# A minibinder against a CUE domain-containing protein

The target was a CUE domain-containing protein.

Target sequence: MIDEDPTTAPPAPSPADEEVAIGHAVDRLAERFPGVDRERIVELVHEHHDDFSGASVRDFIPVLIEHDVRRRLTAEAD

Starting binder sequence: MLSPADRKLYAKAKVFVTEAVLSPDDKVGDAKRDVIKEVAKQKSPKIVLRLIKDFIEEVEKAKSPEDKAKRLKKLLKKVKKAKAAEAAQ

Here is the predicted structure of the unmutated complex.
Amino acid sequence: MIDEDPTTAPPAPSPADEEVAIGHAVDRLAERFPGVDRERIVELVHEHHDDFSGASVRDFIPVLIEHDVRRRLTAEAD
Amino acid sequence: MLSPADRKLYAKAKVFVTEAVLSPDDKVGDAKRDVIKEVAKQKSPKIVLRLIKDFIEEVEKAKSPEDKAKRLKKLLKKVKKAKAAEAAQ
């Protein structure tokens, strides 16, 4: 949503919008790491997501989580 | 909490922060991401915007990659102390 056409001011993300973006991050990670179980990717994403449970400004959260999990999986794959 | 001016600042800061999150996996990029992660955990939108401004200022003031990483690690400690104090309340 936020990465869409910027012709209008982006709305504040809703919990549903955030969950959709998290799901897309899991999908992208699963495609990049086909040798890693999706359940493990979901677990890592949830672990990082829990760190933001009290956050007030959440626009960056899906990008931050995807990056951290990608880096962690990259290090594990060697 | 976001006034029209704060919304405009936030939109510009979001682009800067997103690019910083996607920085190369090196010492400077890691330092940027560490700060942004801790800033994103803050409960107050006003504090988040204040800390994003501090982040941008420290990046712009830095005279070298080593100075940038040092400044960002110092800012990270400040942000973590503020979070710990808030959680203790």

All structures and binding outcomes described here were computed by a structure prediction model, and none was measured in the laboratory.

## The binder's second helix and its flanking loops

Round 1 combined Arg7→Met, Asp25→Lys and Lys41→Ala in the binder, and predicted binding was weaker. The variant could not be placed reliably on the target. Arg7 had made no steady contact, but loop residue Asp25 had bonded to target His67 and Arg70, and Lys41 had paired with target Asp51 and rested on Phe52. Losing those charge pairs may have contributed. The starting design was retained.

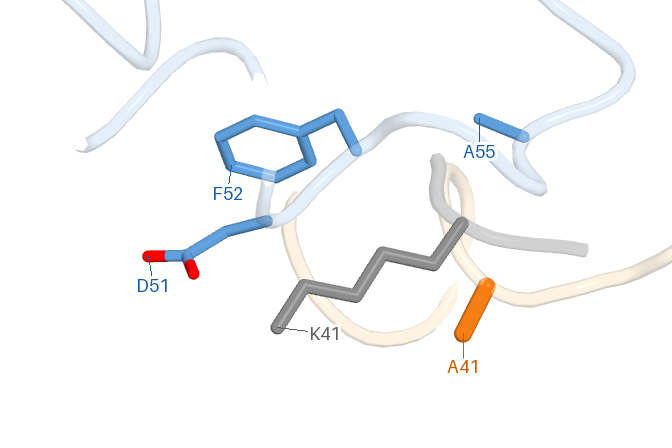
Lys41→Ala near target Asp51, Phe52 and Ala55, with the old side chain gray, the new one orange and target residues blue. Here and below, any dashes link polar atoms that lie close in one sampled model; only those that persist from model to model count as bonds in the text.

Round 2 made the loop substitution Gln42→Leu, which was favored by the calculation. Leucine kept the backbone-to-backbone hydrogen bond with target Ser56 but lost another bond to that residue. Elsewhere, binder Asp25 gained a salt bridge to target Arg71, so the benefit may have been indirect. This variant became the best design so far.

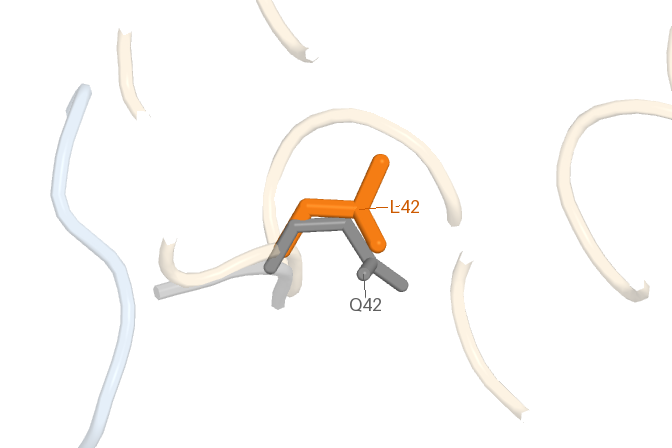
Gln42→Leu, with no target residue close enough to be drawn.

In round 3, Asp25→Gln, Ala40→Tyr and Lys43→Asp gave a far poorer predicted binder and were dropped. No dependable pose emerged. Glutamine removed the charge that had paired with target Arg70 and Arg71, tyrosine added bulk where alanine had met target Phe52, and aspartate reversed a charge beside target Ser56. Any of these could have been responsible.

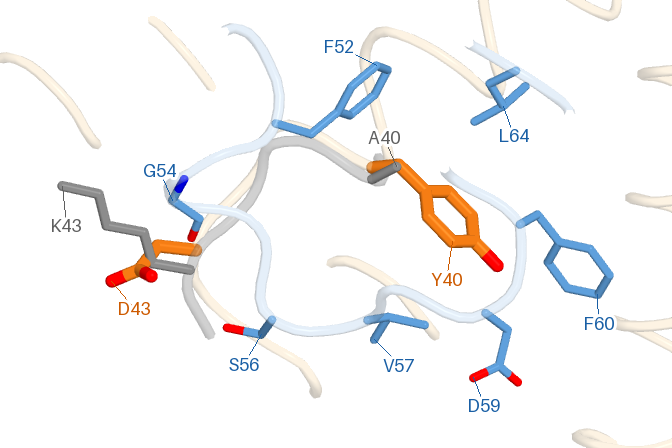
Ala40→Tyr and Lys43→Asp among target residues including Phe52, Ser56, Asp59 and Phe60.

Round 4 tried Asp30→Leu in the second helix, which was predicted to impair binding. Leucine lay against target Arg71 but could not replace the salt bridge, and binder Asp25 lost its own bridge to that arginine. This basic patch appeared to prefer an acidic partner, and Asp30 stayed.

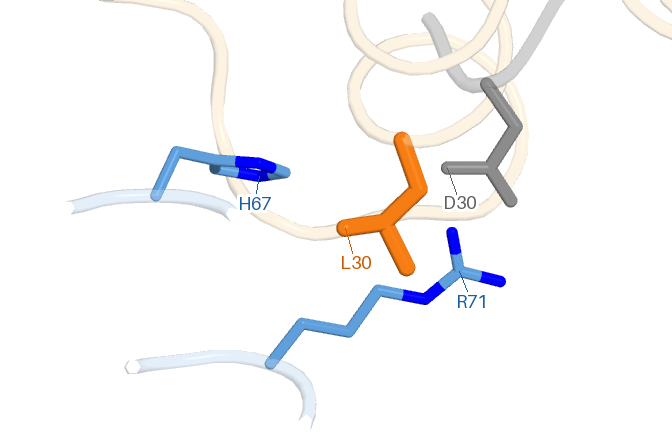
Asp30→Leu beside target His67 and Arg71.

Round 5 introduced Lys37→Trp, Pro45→Thr and Val48→Phe, leaving predicted binding about the same. Tryptophan exchanged a salt bridge with target Asp68 for packing across His48, Phe52, Leu64 and Asp68. In the binder's third helix, Thr45 hydrogen-bonded to target Ser56, and Phe48 reached target Phe60 as well as Val57. Binder Arg33, however, lost its hydrogen bond to target His67. Gains and losses may have cancelled, and the substitutions were not kept.

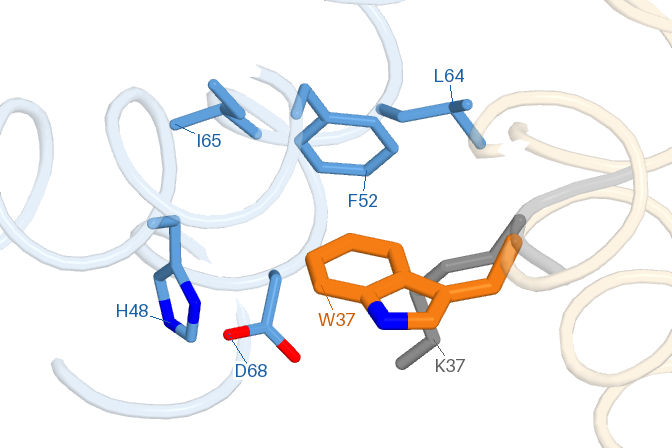
Lys37→Trp with target His48, Phe52, Leu64, Ile65 and Asp68.

Arg33→Lys, in round 6, was strongly disfavored by the calculation. From the second helix, arginine had packed against target His67 and hydrogen-bonded to it, despite the nearby positive charge of target Arg71. With lysine, the model found no convincing placement for the binder. Since both side chains are positive, arginine's reach or its flat guanidinium group probably mattered.

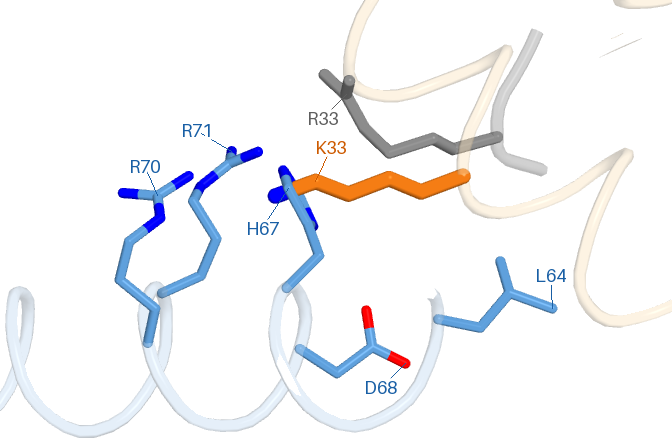
Arg33→Lys laid onto the earlier design's pose, near target Leu64, His67, Asp68, Arg70 and Arg71.

Round 7 tested Arg33→Gln, and predicted binding was weaker than for the best design so far. Glutamine still touched target His67 but hydrogen-bonded to the backbone of Leu64 instead. Binder Tyr10 lost its bond to target Asp59, and packing around target Phe60 was rearranged. Removing the like charge near target Arg71 apparently did not compensate, so Arg33 remained.

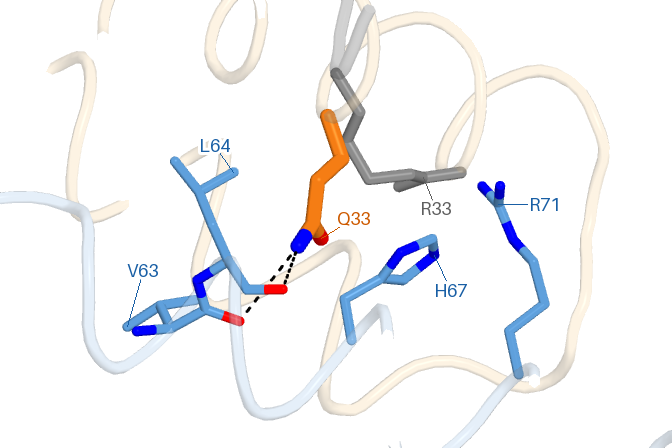
Arg33→Gln with target Val63, Leu64, His67 and Arg71.

In round 8, Lys43→Phe made no appreciable difference to predicted binding and was not adopted. The ring added contact with target Gly54, while the backbone hydrogen bond to target Ser56 persisted. This loop position seemed to depend little on which of the two side chains it carried.

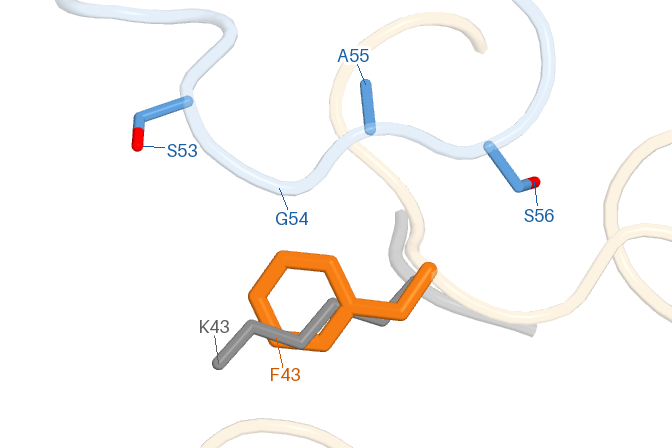
Lys43→Phe beside target Ser53, Gly54, Ala55 and Ser56.

## The amino terminus and the first two helices

Round 9 brought Tyr10→Phe to the first helix, with predicted binding essentially unchanged. Without its hydroxyl, the ring lost the hydrogen bond to target Asp59 but stayed against Val57 and Phe60. Binder Arg7 picked up a salt bridge to Asp59, perhaps making up the difference. Tyrosine was retained.

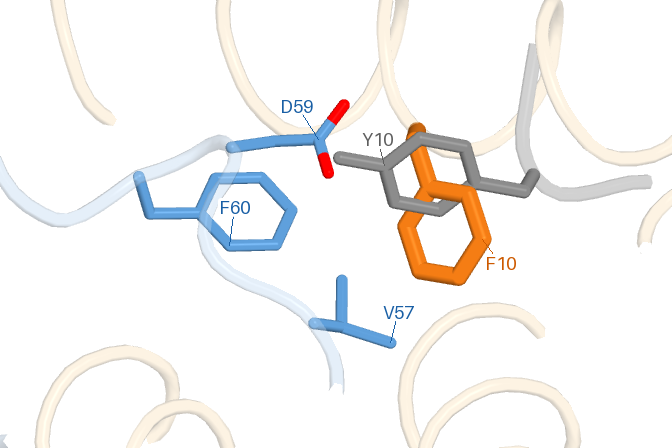
Tyr10→Phe with target Val57, Asp59 and Phe60.

Ala11→Gln, Asp30→Gln and Lys37→Arg together made a poorer predicted binder in round 10, and none was kept. Position 11 had no steady contact in either form, and Arg37 reproduced lysine's contacts with target Phe52 and Asp68. Gln30 replaced the salt bridge to target Arg71 with a hydrogen bond, and binder Asp25 lost its bridge there too. The resemblance to round 4 suggested, without proving, that the missing charge was the cause.

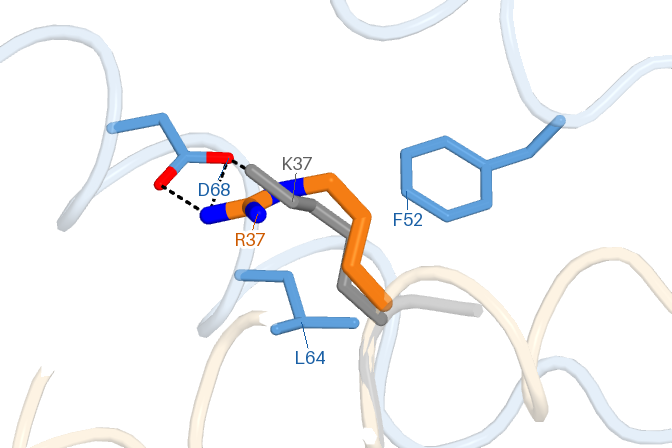
Lys37→Arg with target Phe52, Leu64 and Asp68.

Round 11 made Met1→Ser, which was predicted to improve binding. Neither residue touched the target steadily from the binder's amino terminus, so the contacts did not explain the result. Ser1 joined Leu42 in the best design so far.

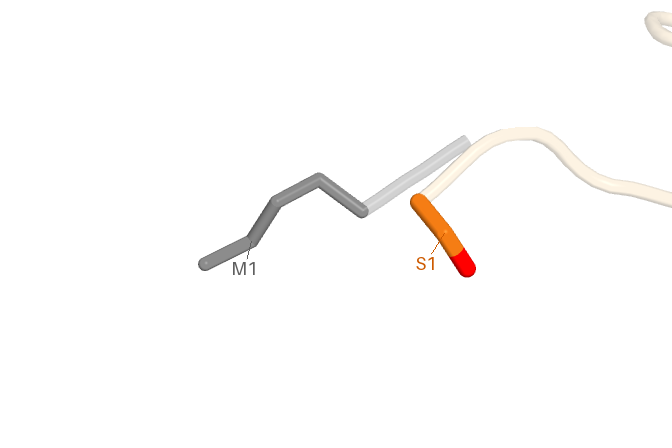
Met1→Ser, with no target residue near enough to show.

With Lys41→Glu in round 12, predicted binding was much weaker, and the variant was set aside. Both side chains lay against target Phe52 from the end of the second helix. Repulsion from target Asp51, lysine's partner in the starting design, was a possible cause in this pose, although no changed contact demonstrated it.

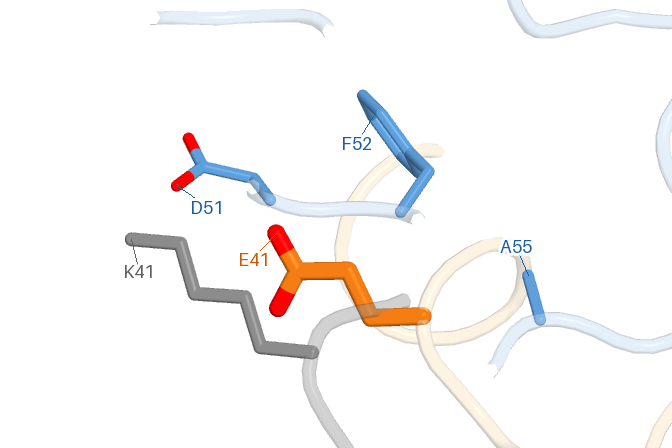
Lys41→Glu near target Asp51, Phe52 and Ala55.

Round 13 tried Arg33→Val, which the calculation disfavored. Valine touched target His67 without hydrogen-bonding to it, and the binder shifted, separating its Val17 from target Phe60 and its Val21 from target Leu64. Lysine, glutamine and valine had all fallen short, suggesting that arginine helped to orient the binder. It was kept again.

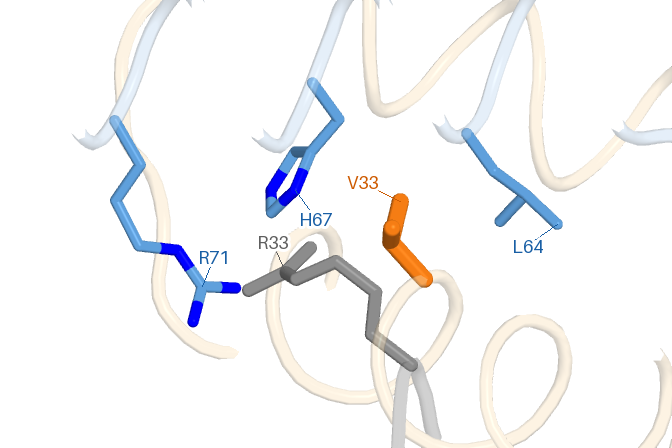
Arg33→Val with target Leu64, His67 and Arg71.

## Along the target helix from Phe60 to Arg71

Round 14 combined Lys14→Gln, Val21→Ala and Val48→Phe into a far poorer predicted binder, which was discarded. In the first helix, Gln14 kept contact with target Phe60 but lost the salt bridge to Asp59. Ala21 only grazed the target, where valine had sat against Val63 and Leu64. Phe48 added contact with target Phe60, as in the neutral round 5, making the first-helix changes the likelier causes.

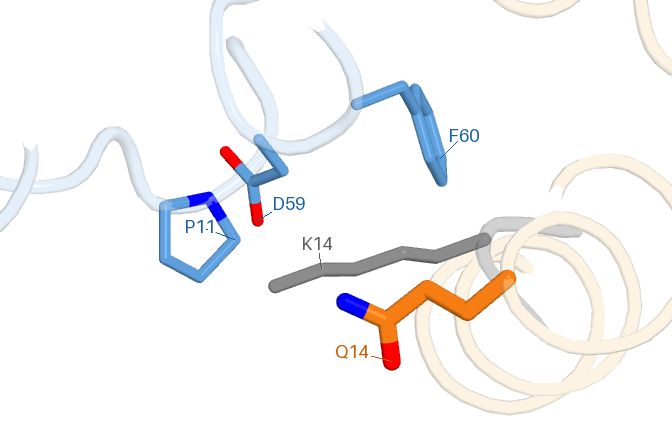
Lys14→Gln with target Pro11, Asp59 and Phe60.

In round 15, Leu22→Lys, Asp25→Leu and Leu42→Gln were predicted to impair binding severely. Lys22 gave up leucine's nonpolar contact with target Val63. Leu25 leaned on target Arg70 but lacked aspartate's bonds to His67, Arg70 and Arg71, while Gln42 undid the substitution from round 2. Each could have contributed, and none was carried forward.

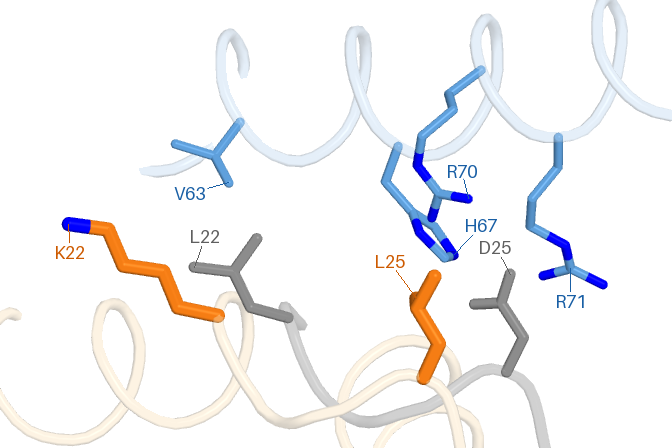
Asp25→Leu and Leu22→Lys with target Val63, His67, Arg70 and Arg71.

Asp30→Pro, in round 16, was heavily disfavored. The salt bridge from position 30 to target Arg71 vanished, and binder Asp25 lost its bonds to target His67 and Arg70. Proline also lacks the backbone hydrogen that helps hold a helix together, which may explain why it cost more than leucine had. Asp30 stayed in place.

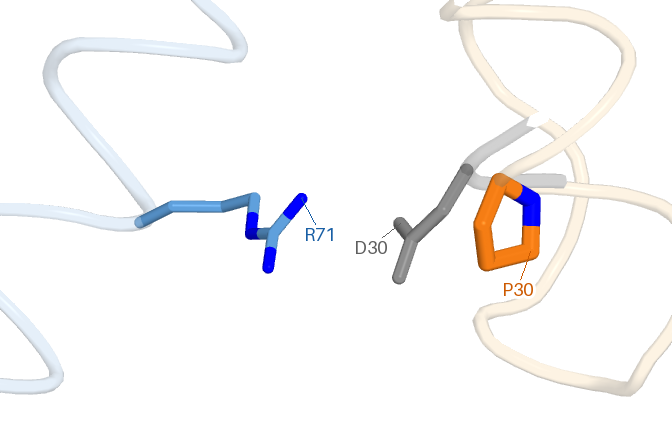
Asp30→Pro beside target Arg71.

Round 17 tested Val21→Ala alone, and predicted binding was far weaker. Alanine still touched target Val63 but no longer reached Leu64. Valine's branched side chain probably filled the space against this nonpolar pair, and its loss could have accounted for much of round 14. Valine was retained.

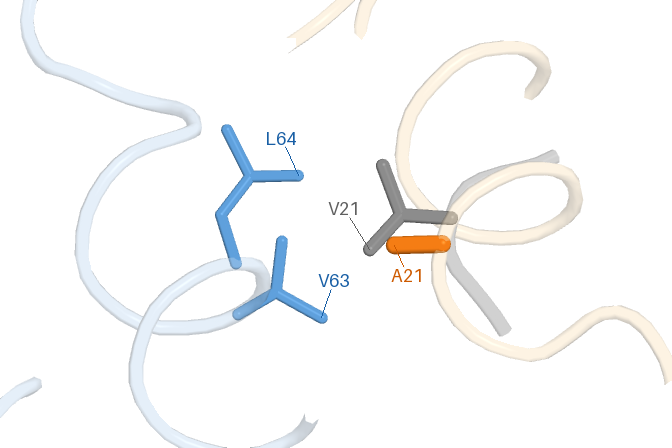
Val21→Ala against target Val63 and Leu64.

## The target loop around Ser56 and the adjoining helix

Round 18 combined Lys32→Ala, Lys41→Glu and Pro45→Met, producing a far better predicted binder. Position 32 made no steady contact before or after. Glu41 only brushed target Ala55 and Ser56, where lysine had rested on Phe52, and Met45 lightly touched target Pro11 and Val57.

The binder as a whole shifted. Its Val21 and Leu22 gained packing against target His67, Leu22 also reached target Glu66, and its Asp25 released target His67 and Arg70. This new seating may explain both the gain and the tolerance of Glu41, which had been strongly disfavored alone. No single substitution could be credited, and all three entered the best design so far.

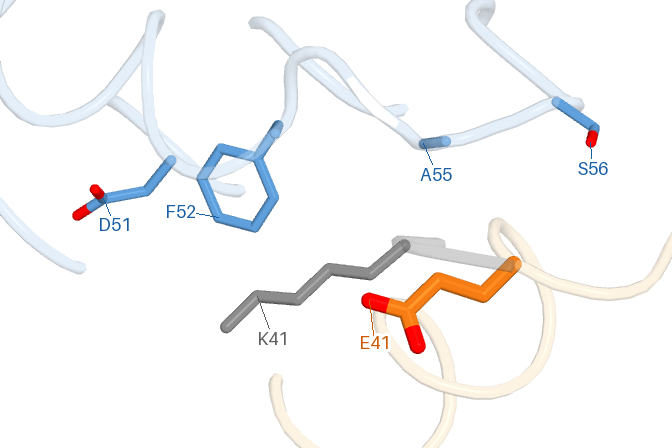
Lys41→Glu with target Asp51, Phe52, Ala55 and Ser56.

Round 19 made Val21→Glu, Arg33→Lys and Glu41→Ile, a combination strongly disfavored by the calculation. The binder's position became uncertain. Glu21 put a charge where valine had met target Val63, Leu64 and His67, and Lys33 replaced an arginine that now bridged to target Asp68. Earlier rounds made these likelier causes than the change at position 41, which had hardly reached the target.

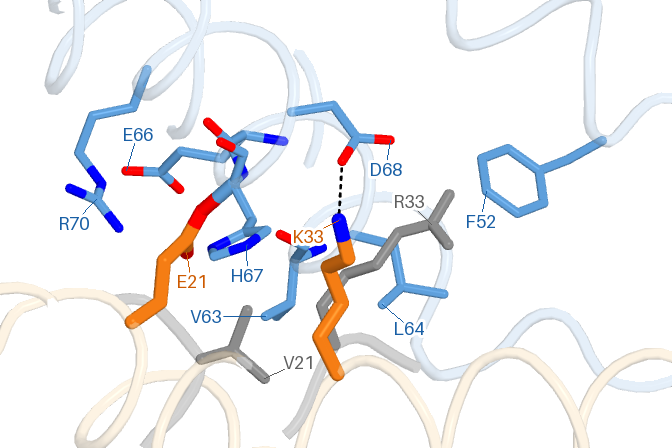
Arg33→Lys and Val21→Glu among target residues including Val63, Leu64, His67 and Asp68.

## The whole interface

The best design overall came from round 18. It carried Met1→Ser, Lys32→Ala, Lys41→Glu, Gln42→Leu and Pro45→Met, and was a far better predicted binder than the start, with a confidently modelled interface.

Final binder sequence: SLSPADRKLYAKAKVFVTEAVLSPDDKVGDAARDVIKEVAELKSMKIVLRLIKDFIEEVEKAKSPEDKAKRLKKLLKKVKKAKAAEAAQ

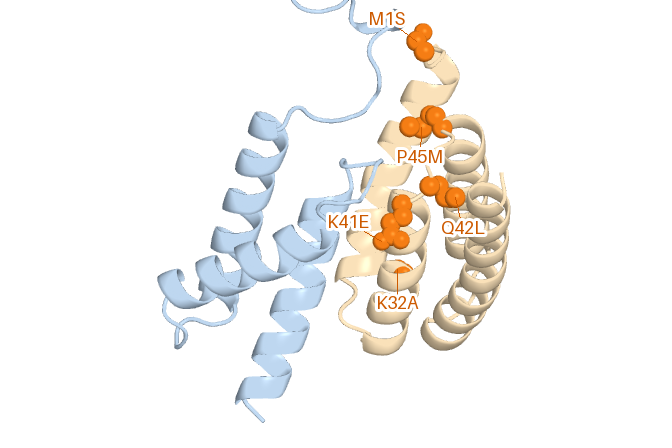
The final complex, with the target pale blue, the binder pale orange and side chains that differ from the start as orange spheres.

The predictions favored a nonpolar face over the target's Val57, Phe60, Val63 and Leu64, supplied by binder Tyr10, Val17, Thr18, Val21, Leu22, Ile36, Val48 and Ile52. Position 21 needed more bulk than alanine offered, while position 10 accepted either aromatic ring tried. At one edge, binder Lys37 lay against target Phe52, and binder Ala40 made backbone hydrogen bonds with target Ser56 and Val57.

At the polar edge, the calculation preferred arginine at binder position 33, against target His67 and Asp68. It also favored acidic residues facing target Arg70 and Arg71, a role filled in the final pose by binder Asp26 and Asp30. Larger aromatic side chains at binder positions 37, 43 and 48 brought no net predicted gain in the variants tried. The changes to avoid, by these predictions, were shrinking the binder's Val21, replacing its Arg33 even with lysine, and removing the charge of its Asp30, especially with proline.